# Reading a minibinder's interface with an enterococcal HAD hydrolase

Our target is a family IA, variant 3 HAD hydrolase from Enterococcus, or possibly one domain of it. The site is mostly helical, mixing hydrophobic side chains with glutamines and charged residues.

Target sequence: MFLSGEKEWKKMQVKAILFDMDGLIIDTERVYRDGWRVGADVNGETLPESFLAQTSGKSVQQTTALLEEILHDREKIFRIRQAREVYFLQELQAGRIPLKPYFLETIYYLKKQGYQTALVTSTAQERTRKIFDTYQLDPYFDVVVTGDLVQETKPNPAIYQLALAKLALSPNQGLVFEDSLTGARAAEAAEIPFILIPESPVGITEQQGDWQHALMEATDFQAALSWLRETKRIR

Starting minibinder, 85 residues: MLKMSDEEFKKLAEKDPDKILEMLKKMADSGDMDEDVYDKVLKRMIKAANNLPNKSRLEKFKLLLYLFDGLNEAYERYQRRKRRR

Structure prediction before any mutation:
């Protein structure tokens, strides 16, 4: 039994790379927000920017509760959500949701070096399947863990813990890529080393908070991969 | 409907979308609207709407939404009939 803390987790033995999906490997969060706007508009509504700013990572129940306070019309909420989903599917089929820069190059390199790869997303299996079919992502991932497989979404560690269990690995054998503080908190709570690749700089390694498993904050996958190789944390 | 080519479906969706809604109701009534059929029809609708040559993006979206509402109505009709049997 280990009695020490920080020294043991910092002894990385990376065997698998665990990737978030939305906002990290694909530019879906922008499209979700646009879908809410368009969906509301065609239903005669304009949703507040305060709602749009907080939709990322929320469950159907949570967003429904917020919309109920705004609209007080459950049928209209249902119609807006349906329109949002149709908008997303339309944009996906049309090829207007790009993969993030350097993601394909990075995951290809990692697999060539023999690392296992997992996708770990709060998004449900059905939508994840549609994205995978669109970008032919199946050969890049050994394990896929979707949001419907756990009771509690990120920042709860459960989804990352499930990914490790499916890989038969301990936390120090994983390395997480995340784009959000919510996802970073899930990785931190699962005691998995992680790199944050946020849309805008947040200074995660300079914060005096309880970030014990944050390795670095990178501008993109290229910077992250270069850093990992230069520091010999991966091959 | 599923025997129709993608191009034939697209032309019908553009020219007479109400005919597609009629076909969906008939499929539901004949028991030909399970989840697999639903998914295949939805995929065809999205593809057809996205490939209309003389429509704005908003017009394509509104057509797709119209067809989607009809598909959901047909699916609910099918589920109601199946539950009673």
């Amino acid at each position: 039994m280990f009695l020490s803390g920080e020294k043991e987790w910092k002894k990385m033995q990376v065997k698998a790379i665990l990737f978030d999906m939305d906002g990290l490997i694909i530019d879906t969060e922008r499209v979700y927000r646009d879908g809410w706007r368009v969906g509301a508009d065609v239903n005669g509504e304009t949703l507040p920017e305060s709602f749009l700013a907080q939709t990322s990572g929320k469950s159907v129940q949570q967003t429904t509760a917020l919309l109920e306070e705004i609209l007080h019309d459950r049928e209209k909420i249902f119609r807006i959500r349906q329109a949002r989903e149709v908008y997303f599917l339309q944009e996906l089929q049309a090829g207007r949701i790009p993969l993030k820069p350097y993601f394909l190059e990075t995951i290809y390199y990692l697999k060539k070096q023999g690392y296992q790869t997992a996708l770990v997303t709060s998004t449900a299996q059905e939508r994840t399947r549609k994205i995978f079919d669109t970008y032919q992502l199946d050969p890049y991932f050994d394990v896929v863990v979707t949001g419907d497989l756990v009771q509690e979404t990120k920042p709860n560690p459960a989804i990352y813990q499930l990914a490790l269990a499916k890989l038969a690995l301990s936390p120090n054998q994983g390395l997480v890529f995340e784009d959000s503080l919510t996802g970073a908190r899930a990785a931190e709570a699962a005691e998995i080393p992680f790199i944050l690749i946020p849309e805008s700089p947040v200074g995660i390694t300079e914060q005096q908070g309880d970030w014990q498993h944050a390795l670095m904050e990178a501008t993109d996958f290229q910077a992250a991969l270069s850093w990992l190789r230069e520091t010999k944390r991966i091959r | 409907m599923l025997k129709m080519s993608d191009e034939e479906f697209k032309k019908l969706a553009e020219k007479d979308p109400d005919k597609i809604l009629e076909m969906l109701k008939k499929m539901a009534d004949s028991g030909d609207m399970d989840e697999d059929v639903y998914d295949k029809v939805l995929k065809r609708m999205i593809k057809a709407a996205n490939n209309l040559p003389n429509k704005s993006r908003l017009e394509k979206f509104k057509l797709l939404l119209y067809l989607f509402d009809g598909l959901n109505e047909a699916y609910e009709r099918y589920q109601r009939r199946k539950r009673r049997r």

Keep in mind that every structure and outcome here is calculated, and none is measured.

At the start, the binder meets the target with helices 3 and 4. From helix 3, I46 rests on target L89 and Q93, while N50 hydrogen bonds to Q90 and Q93. From helix 4, R57 pairs with target E91, and F61 sits among target V38, V42, A83, V86 and Y87. Binder L64, L65 and F68 also lean on V86.

Each trial alters the best design so far, which we call the reference. Substitutions always refer to the binder.

## Trial 1: Y38->K/D39->Y/F61->V

The predicted effect is strongly negative. The model finds no convincing placement, so we have only the old contacts to read. Binder Y38 has no steady partner, and D39 lies near the like-charged target E126. F61, however, fills a hydrophobic patch that valine is probably too short to span, though this trial cannot single it out.

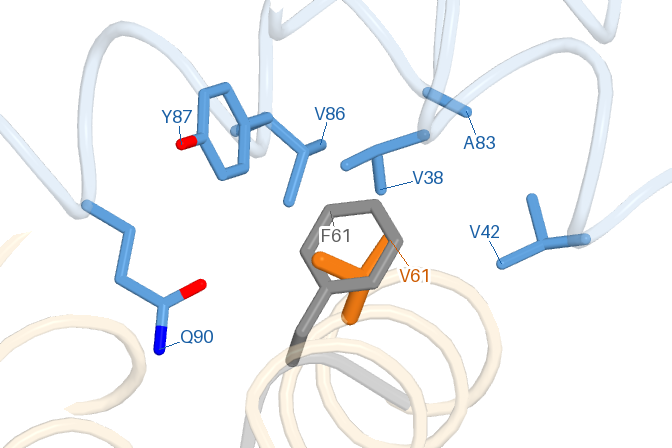
F61->V beside target V38, V42, A83, V86, Y87 and Q90, with the old side chain gray, the new one orange and the target's residues blue. Only one of the repeated predictions is pictured each time, with dashes for its possible hydrogen bonds; only those that persist from model to model count as bonds in the text.

## Trial 2: F68->Y/D69->V

This pair is favored by the calculation. On helix 4, tyrosine keeps the phenylalanine's contact with target V86 and also reaches Q82. V69 grazes Q82, where aspartate had no lasting contact. A ring with a polar tip plausibly suits this partly polar surface, but either substitution could be responsible. Both enter the reference.

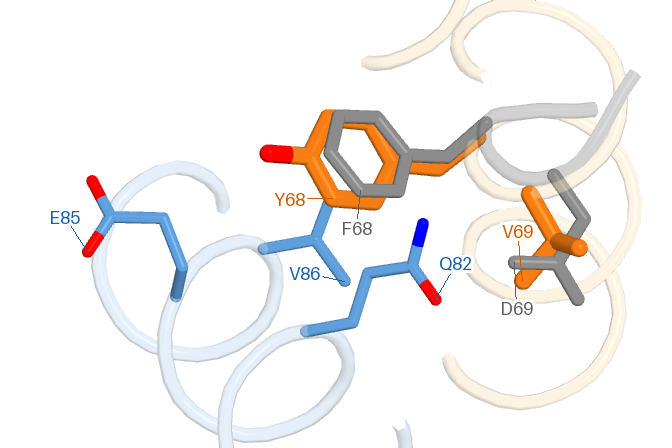
F68->Y/D69->V with target Q82, E85 and V86.

## Trial 3: D39->Y/R57->Q

Here the calculation strongly disfavors the change. Binder Y39 gains a hydrogen bond and packing with target E126. But R57 had a salt bridge to target E91 and lay against R96, despite their shared charge. The shorter, neutral glutamine loses the bridge and only brushes R96, which seems to outweigh the gain.

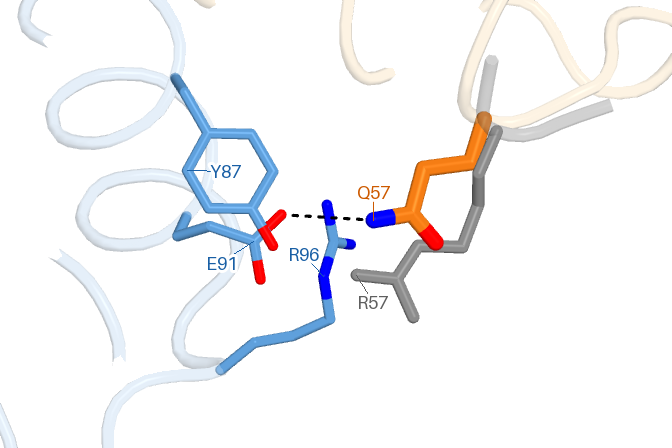
R57->Q with target Y87, E91 and R96.

## Trial 4: E35->W/Y38->K/D39->Y

The predicted effect is negative, although these helix 3 positions all acquire partners. W35 lies against target Q125, E126 and R129, and K38 forms a salt bridge with E126. Y39 hydrogen bonds to target D133 and the backbone of R129 and K130.

Helix 4 adds some packing too, but binder N50 loses a hydrogen bond to target Q90, and R57 comes off R96. My reading is that new contacts at the edge shift the binder at the expense of existing ones.

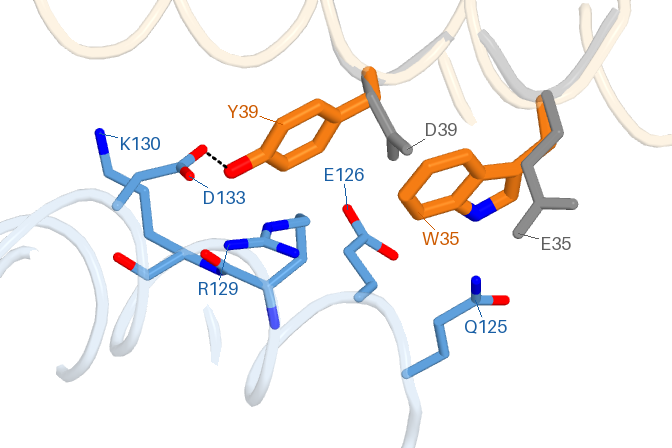
D39->Y and E35->W with target Q125, E126, R129, K130 and D133, the old binder overlaid on the new pose.

## Trial 5: D39->Y/R57->Q/L58->K

We see a large negative predicted effect. Lysine at the previously idle position 58 makes a salt bridge with target D41. Meanwhile Y39 only skims target E126, and Q57 holds nothing steadily. A new charge pair nearby apparently cannot replace the one between binder R57 and target E91.

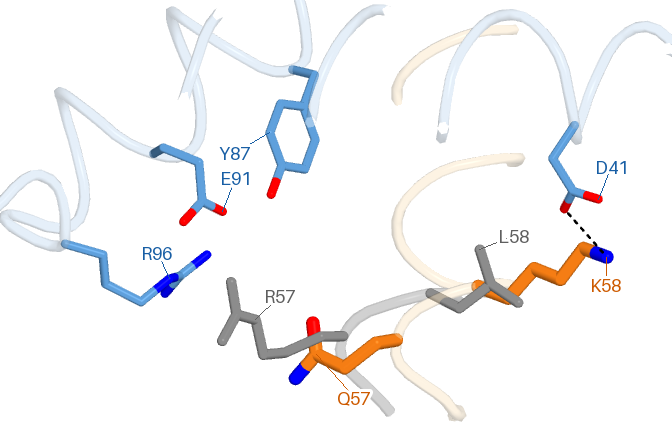
R57->Q/L58->K with target D41, Y87, E91 and R96.

## Trial 6: L42->R/R57->M/K62->E

This combination is heavily disfavored, and no reliable complex emerges. In the reference, binder L42 lightly touches target L89, and K62 lightly touches target V42. Methionine keeps much of the length of R57 but has no charge to offer target E91. That is one likely cost; arginine beside hydrophobic L89 may be another.

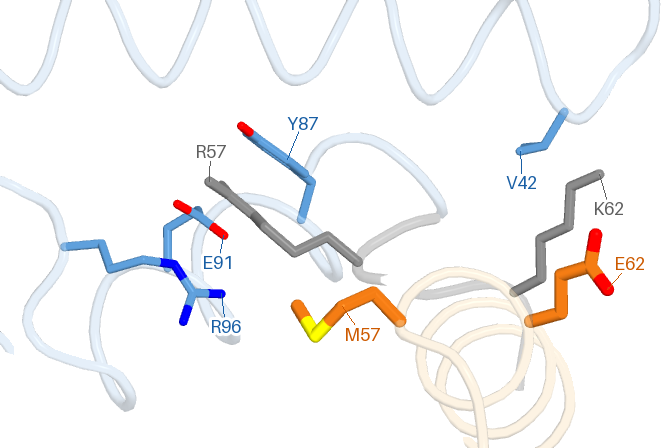
R57->M and K62->E with target V42, Y87, E91 and R96.

## Trial 7: A13->V/A49->T/L64->G

The predicted effect is positive. On helix 3, threonine supplies a hydrogen bond to target Q90, which alanine only grazed. On helix 4, glycine gives up most of the leucine's contact with target V86 and Q90. Position 13, in helix 1, stays off the interface.

Around them, binder L42 now packs against target L89, I46 against Q90, and K47 against Q93. In exchange, N50 loses one hydrogen bond to Q90, and L65 leaves V86. Glycine usually destabilizes a helix, but removing bulk here may let helix 3 settle closer. We cannot divide the credit, and all three substitutions join the reference.

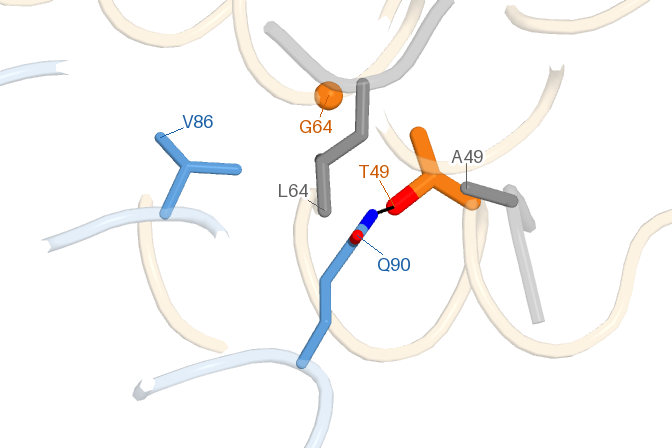
L64->G and A49->T with target V86 and Q90.

## Trial 8: N51->R/Y68->S

The calculation disfavors this pair. Binder Y68 by now covers target Q82, E85 and V86, whereas serine barely reaches V86. R51 loses the asparagine's faint contact with target Q93, and binder E35 comes near the like-charged E126. The missing ring is the likeliest cost, since a hydroxyl alone covers so little surface.

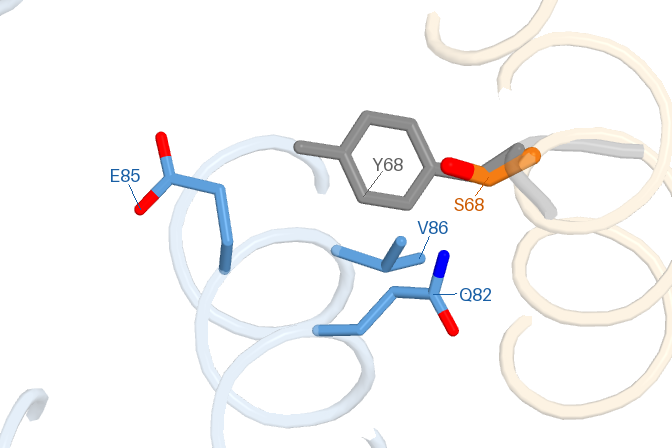
Y68->S with target Q82, E85 and V86.

## Trial 9: N50->Q/F61->Y/Y68->I

The predicted effect is sharply negative, with no trustworthy binding arrangement. Two of these substitutions look conservative, yet glutamine lengthens a side chain that hydrogen bonds to target Q93 and the Q90 backbone, and tyrosine pushes a hydroxyl into the hydrophobic surroundings of F61. Isoleucine also removes the ring over target V86. Any of these could matter.

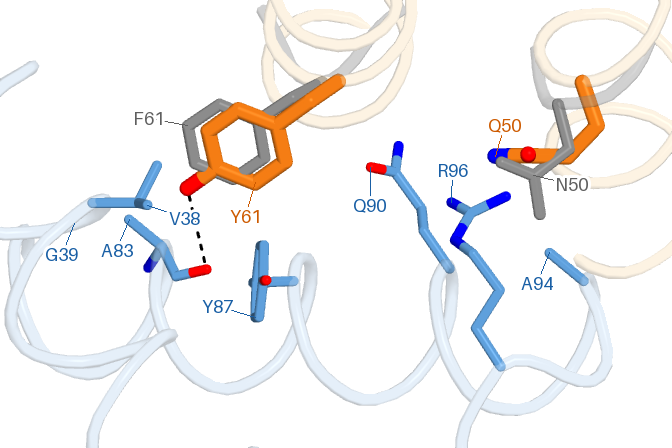
F61->Y and N50->Q with target V38, G39, A83, Y87, Q90, A94 and R96.

## Trial 10: T49->R/N50->P

These neighboring substitutions are strongly disfavored, leaving the binder's placement uncertain. T49 and N50 both hydrogen bond to target Q90. Arginine is much longer than threonine, while proline cannot donate a hydrogen bond and tends to break helices. Together they probably dismantle this polar contact.

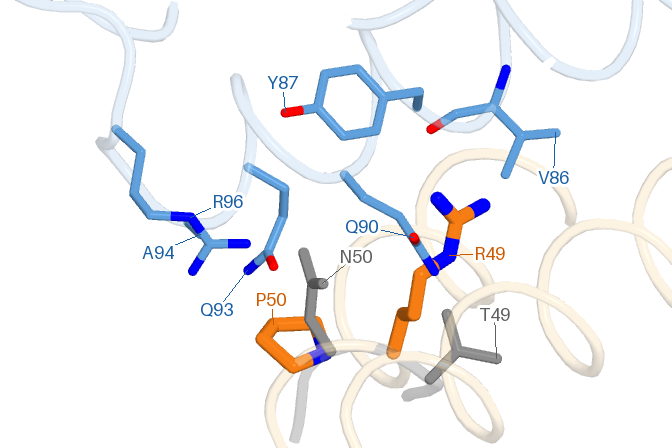
T49->R/N50->P with target V86, Y87, Q90, Q93, A94 and R96, the variant overlaid on the reference pose.

## Trial 11: R57->I/F61->I/Y68->K

For this set, the predicted effect is large and negative, and no dependable pose results. Helix 4 loses its charge partner for target E91, its ring beside Y87 and its ring over V86 all at once. Isoleucine preserves hydrophobicity at position 61, but not the flat shape. The separate costs remain unknown.

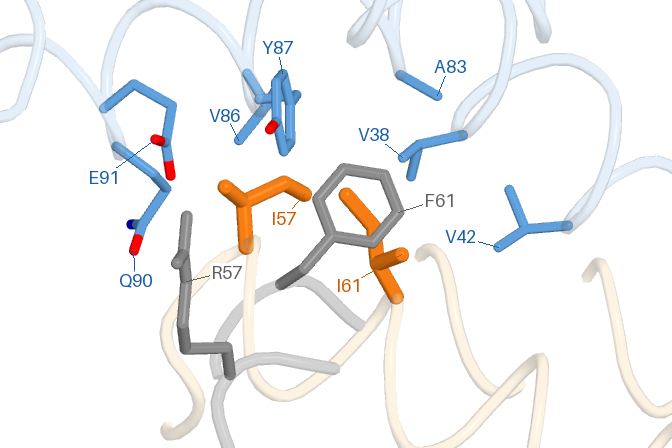
R57->I/F61->I with target V38, V42, A83, V86, Y87, Q90 and E91.

## Trial 12: M23->E/F61->L/Y68->K

The calculation goes heavily against this variant and cannot place it confidently. M23, in helix 2, has no steady target contact, so any effect there would probably act through the fold. R57 remains, but both rings are gone. Lysine could in principle pair with target E85, yet nothing suggests that it compensates.

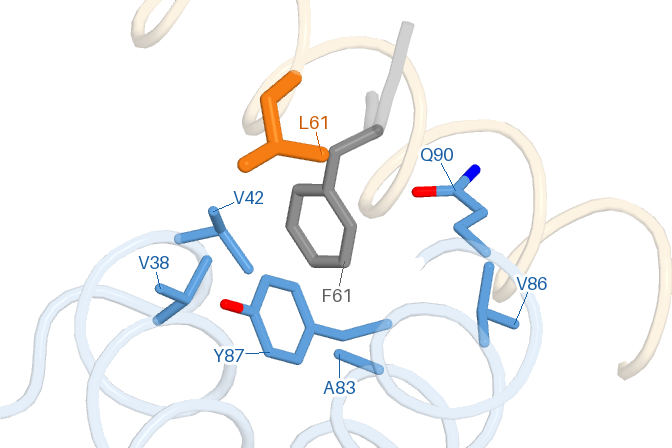
F61->L with target V38, V42, A83, V86, Y87 and Q90.

## Trial 13: D39->M/I46->R

A strongly negative effect is predicted, without a credible pose. Methionine removes a like charge near target E126, which ought to be welcome. But binder I46 nestles against target L89, Q90 and Q93, and a long, charged arginine probably fits poorly in that space.

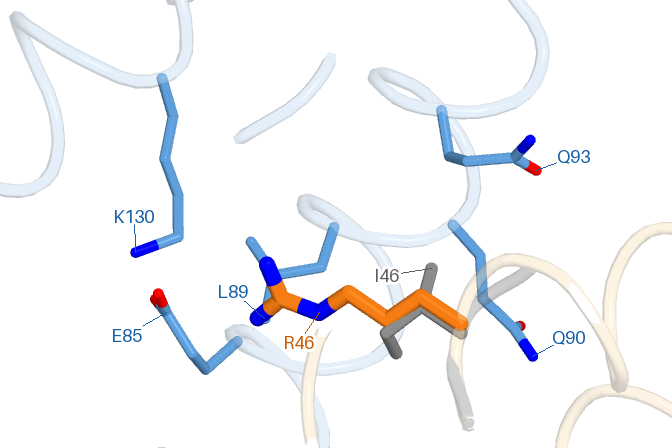
I46->R with target E85, L89, Q90, Q93 and K130, the variant overlaid on the reference pose.

## Trial 14: F61->W/N72->H

This pair is strongly disfavored by the calculation. Tryptophan keeps the phenylalanine's partners, adds target G39 and Q90, and hydrogen bonds to the A83 backbone. H72 lies against target F78, where asparagine only brushed Q82. Binder Y68 does lose target E85, but the contacts do not explain so large a setback. The bigger ring may strain the fit.

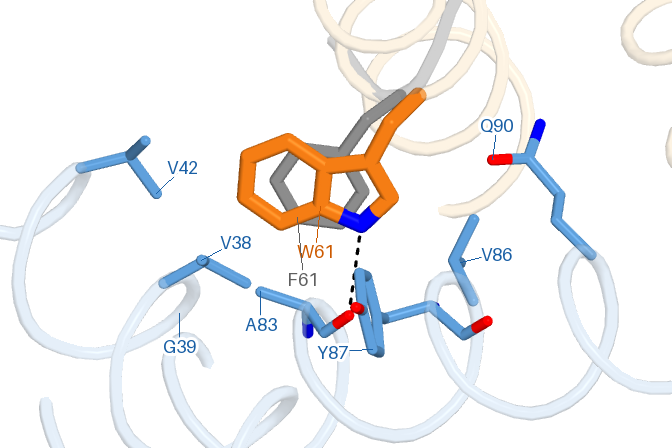
F61->W with target V38, G39, V42, A83, V86, Y87 and Q90.

## Trial 15: R57->V/F61->L/G64->D

The predicted effect is markedly negative, and the model settles on no reliable complex. Valine cannot form a salt bridge with target E91, and leucine offers less surface than F61. Aspartate puts a charge close to target V86 and Q90, where glycine takes up almost no room. Each is a plausible liability.

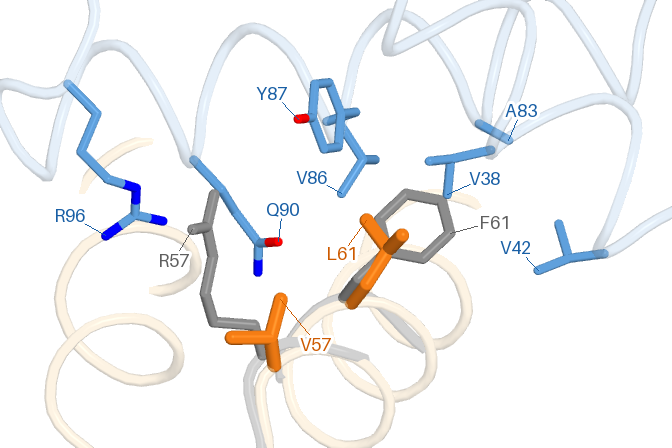
R57->V/F61->L with target V38, V42, A83, V86, Y87, Q90 and R96, the variant overlaid on the reference pose.

## The resulting design

The best design overall comes from trial 7 and carries A13->V/A49->T/L64->G/F68->Y/D69->V. The calculation favors it over the start by a wide margin and models its interface confidently.

Final sequence: MLKMSDEEFKKLVEKDPDKILEMLKKMADSGDMDEDVYDKVLKRMIKATNNLPNKSRLEKFKLGLYLYVGLNEAYERYQRRKRRR

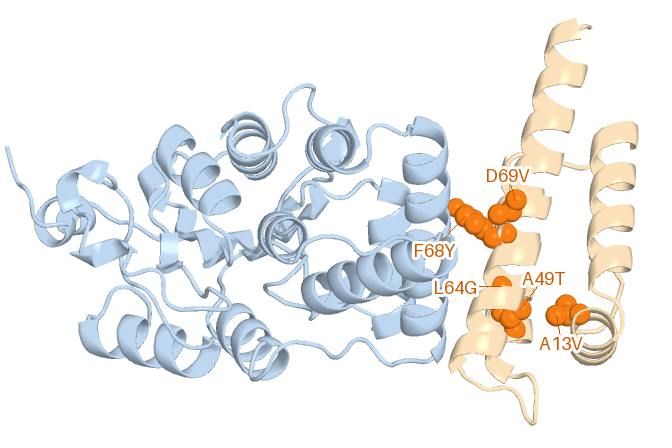
The whole final complex, with the target pale blue, the binder pale orange and side chains that differ from the start as orange spheres.

## What this target wants

On helix 4, the predictions favor phenylalanine at binder position 61, against target V38, V42, A83, V86 and Y87. They favor arginine at 57 to pair with target E91, and a ring at 68, tyrosine in the best design, across Q82, E85 and V86. Binder L65 adds packing against Q82 and A83, while position 64 can be very small.

On helix 3, they favor hydrophobic side chains at 42 and 46 against target L89, and short hydrogen-bonding ones at 49 and 50 for Q90, with N50 also reaching Q93. The binder's K60 backbone offers Q90 a further hydrogen bond.

The calculation disfavors variants that resize F61, neutralize R57, remove the ring at 68, put charge at 46 or 64, or place proline at 50. Extra contacts around target E126 or D41 bring no net predicted gain in these trials. Because substitutions always come in groups, these preferences are inferences, best supported at positions 57, 61 and 68, where the pattern recurs.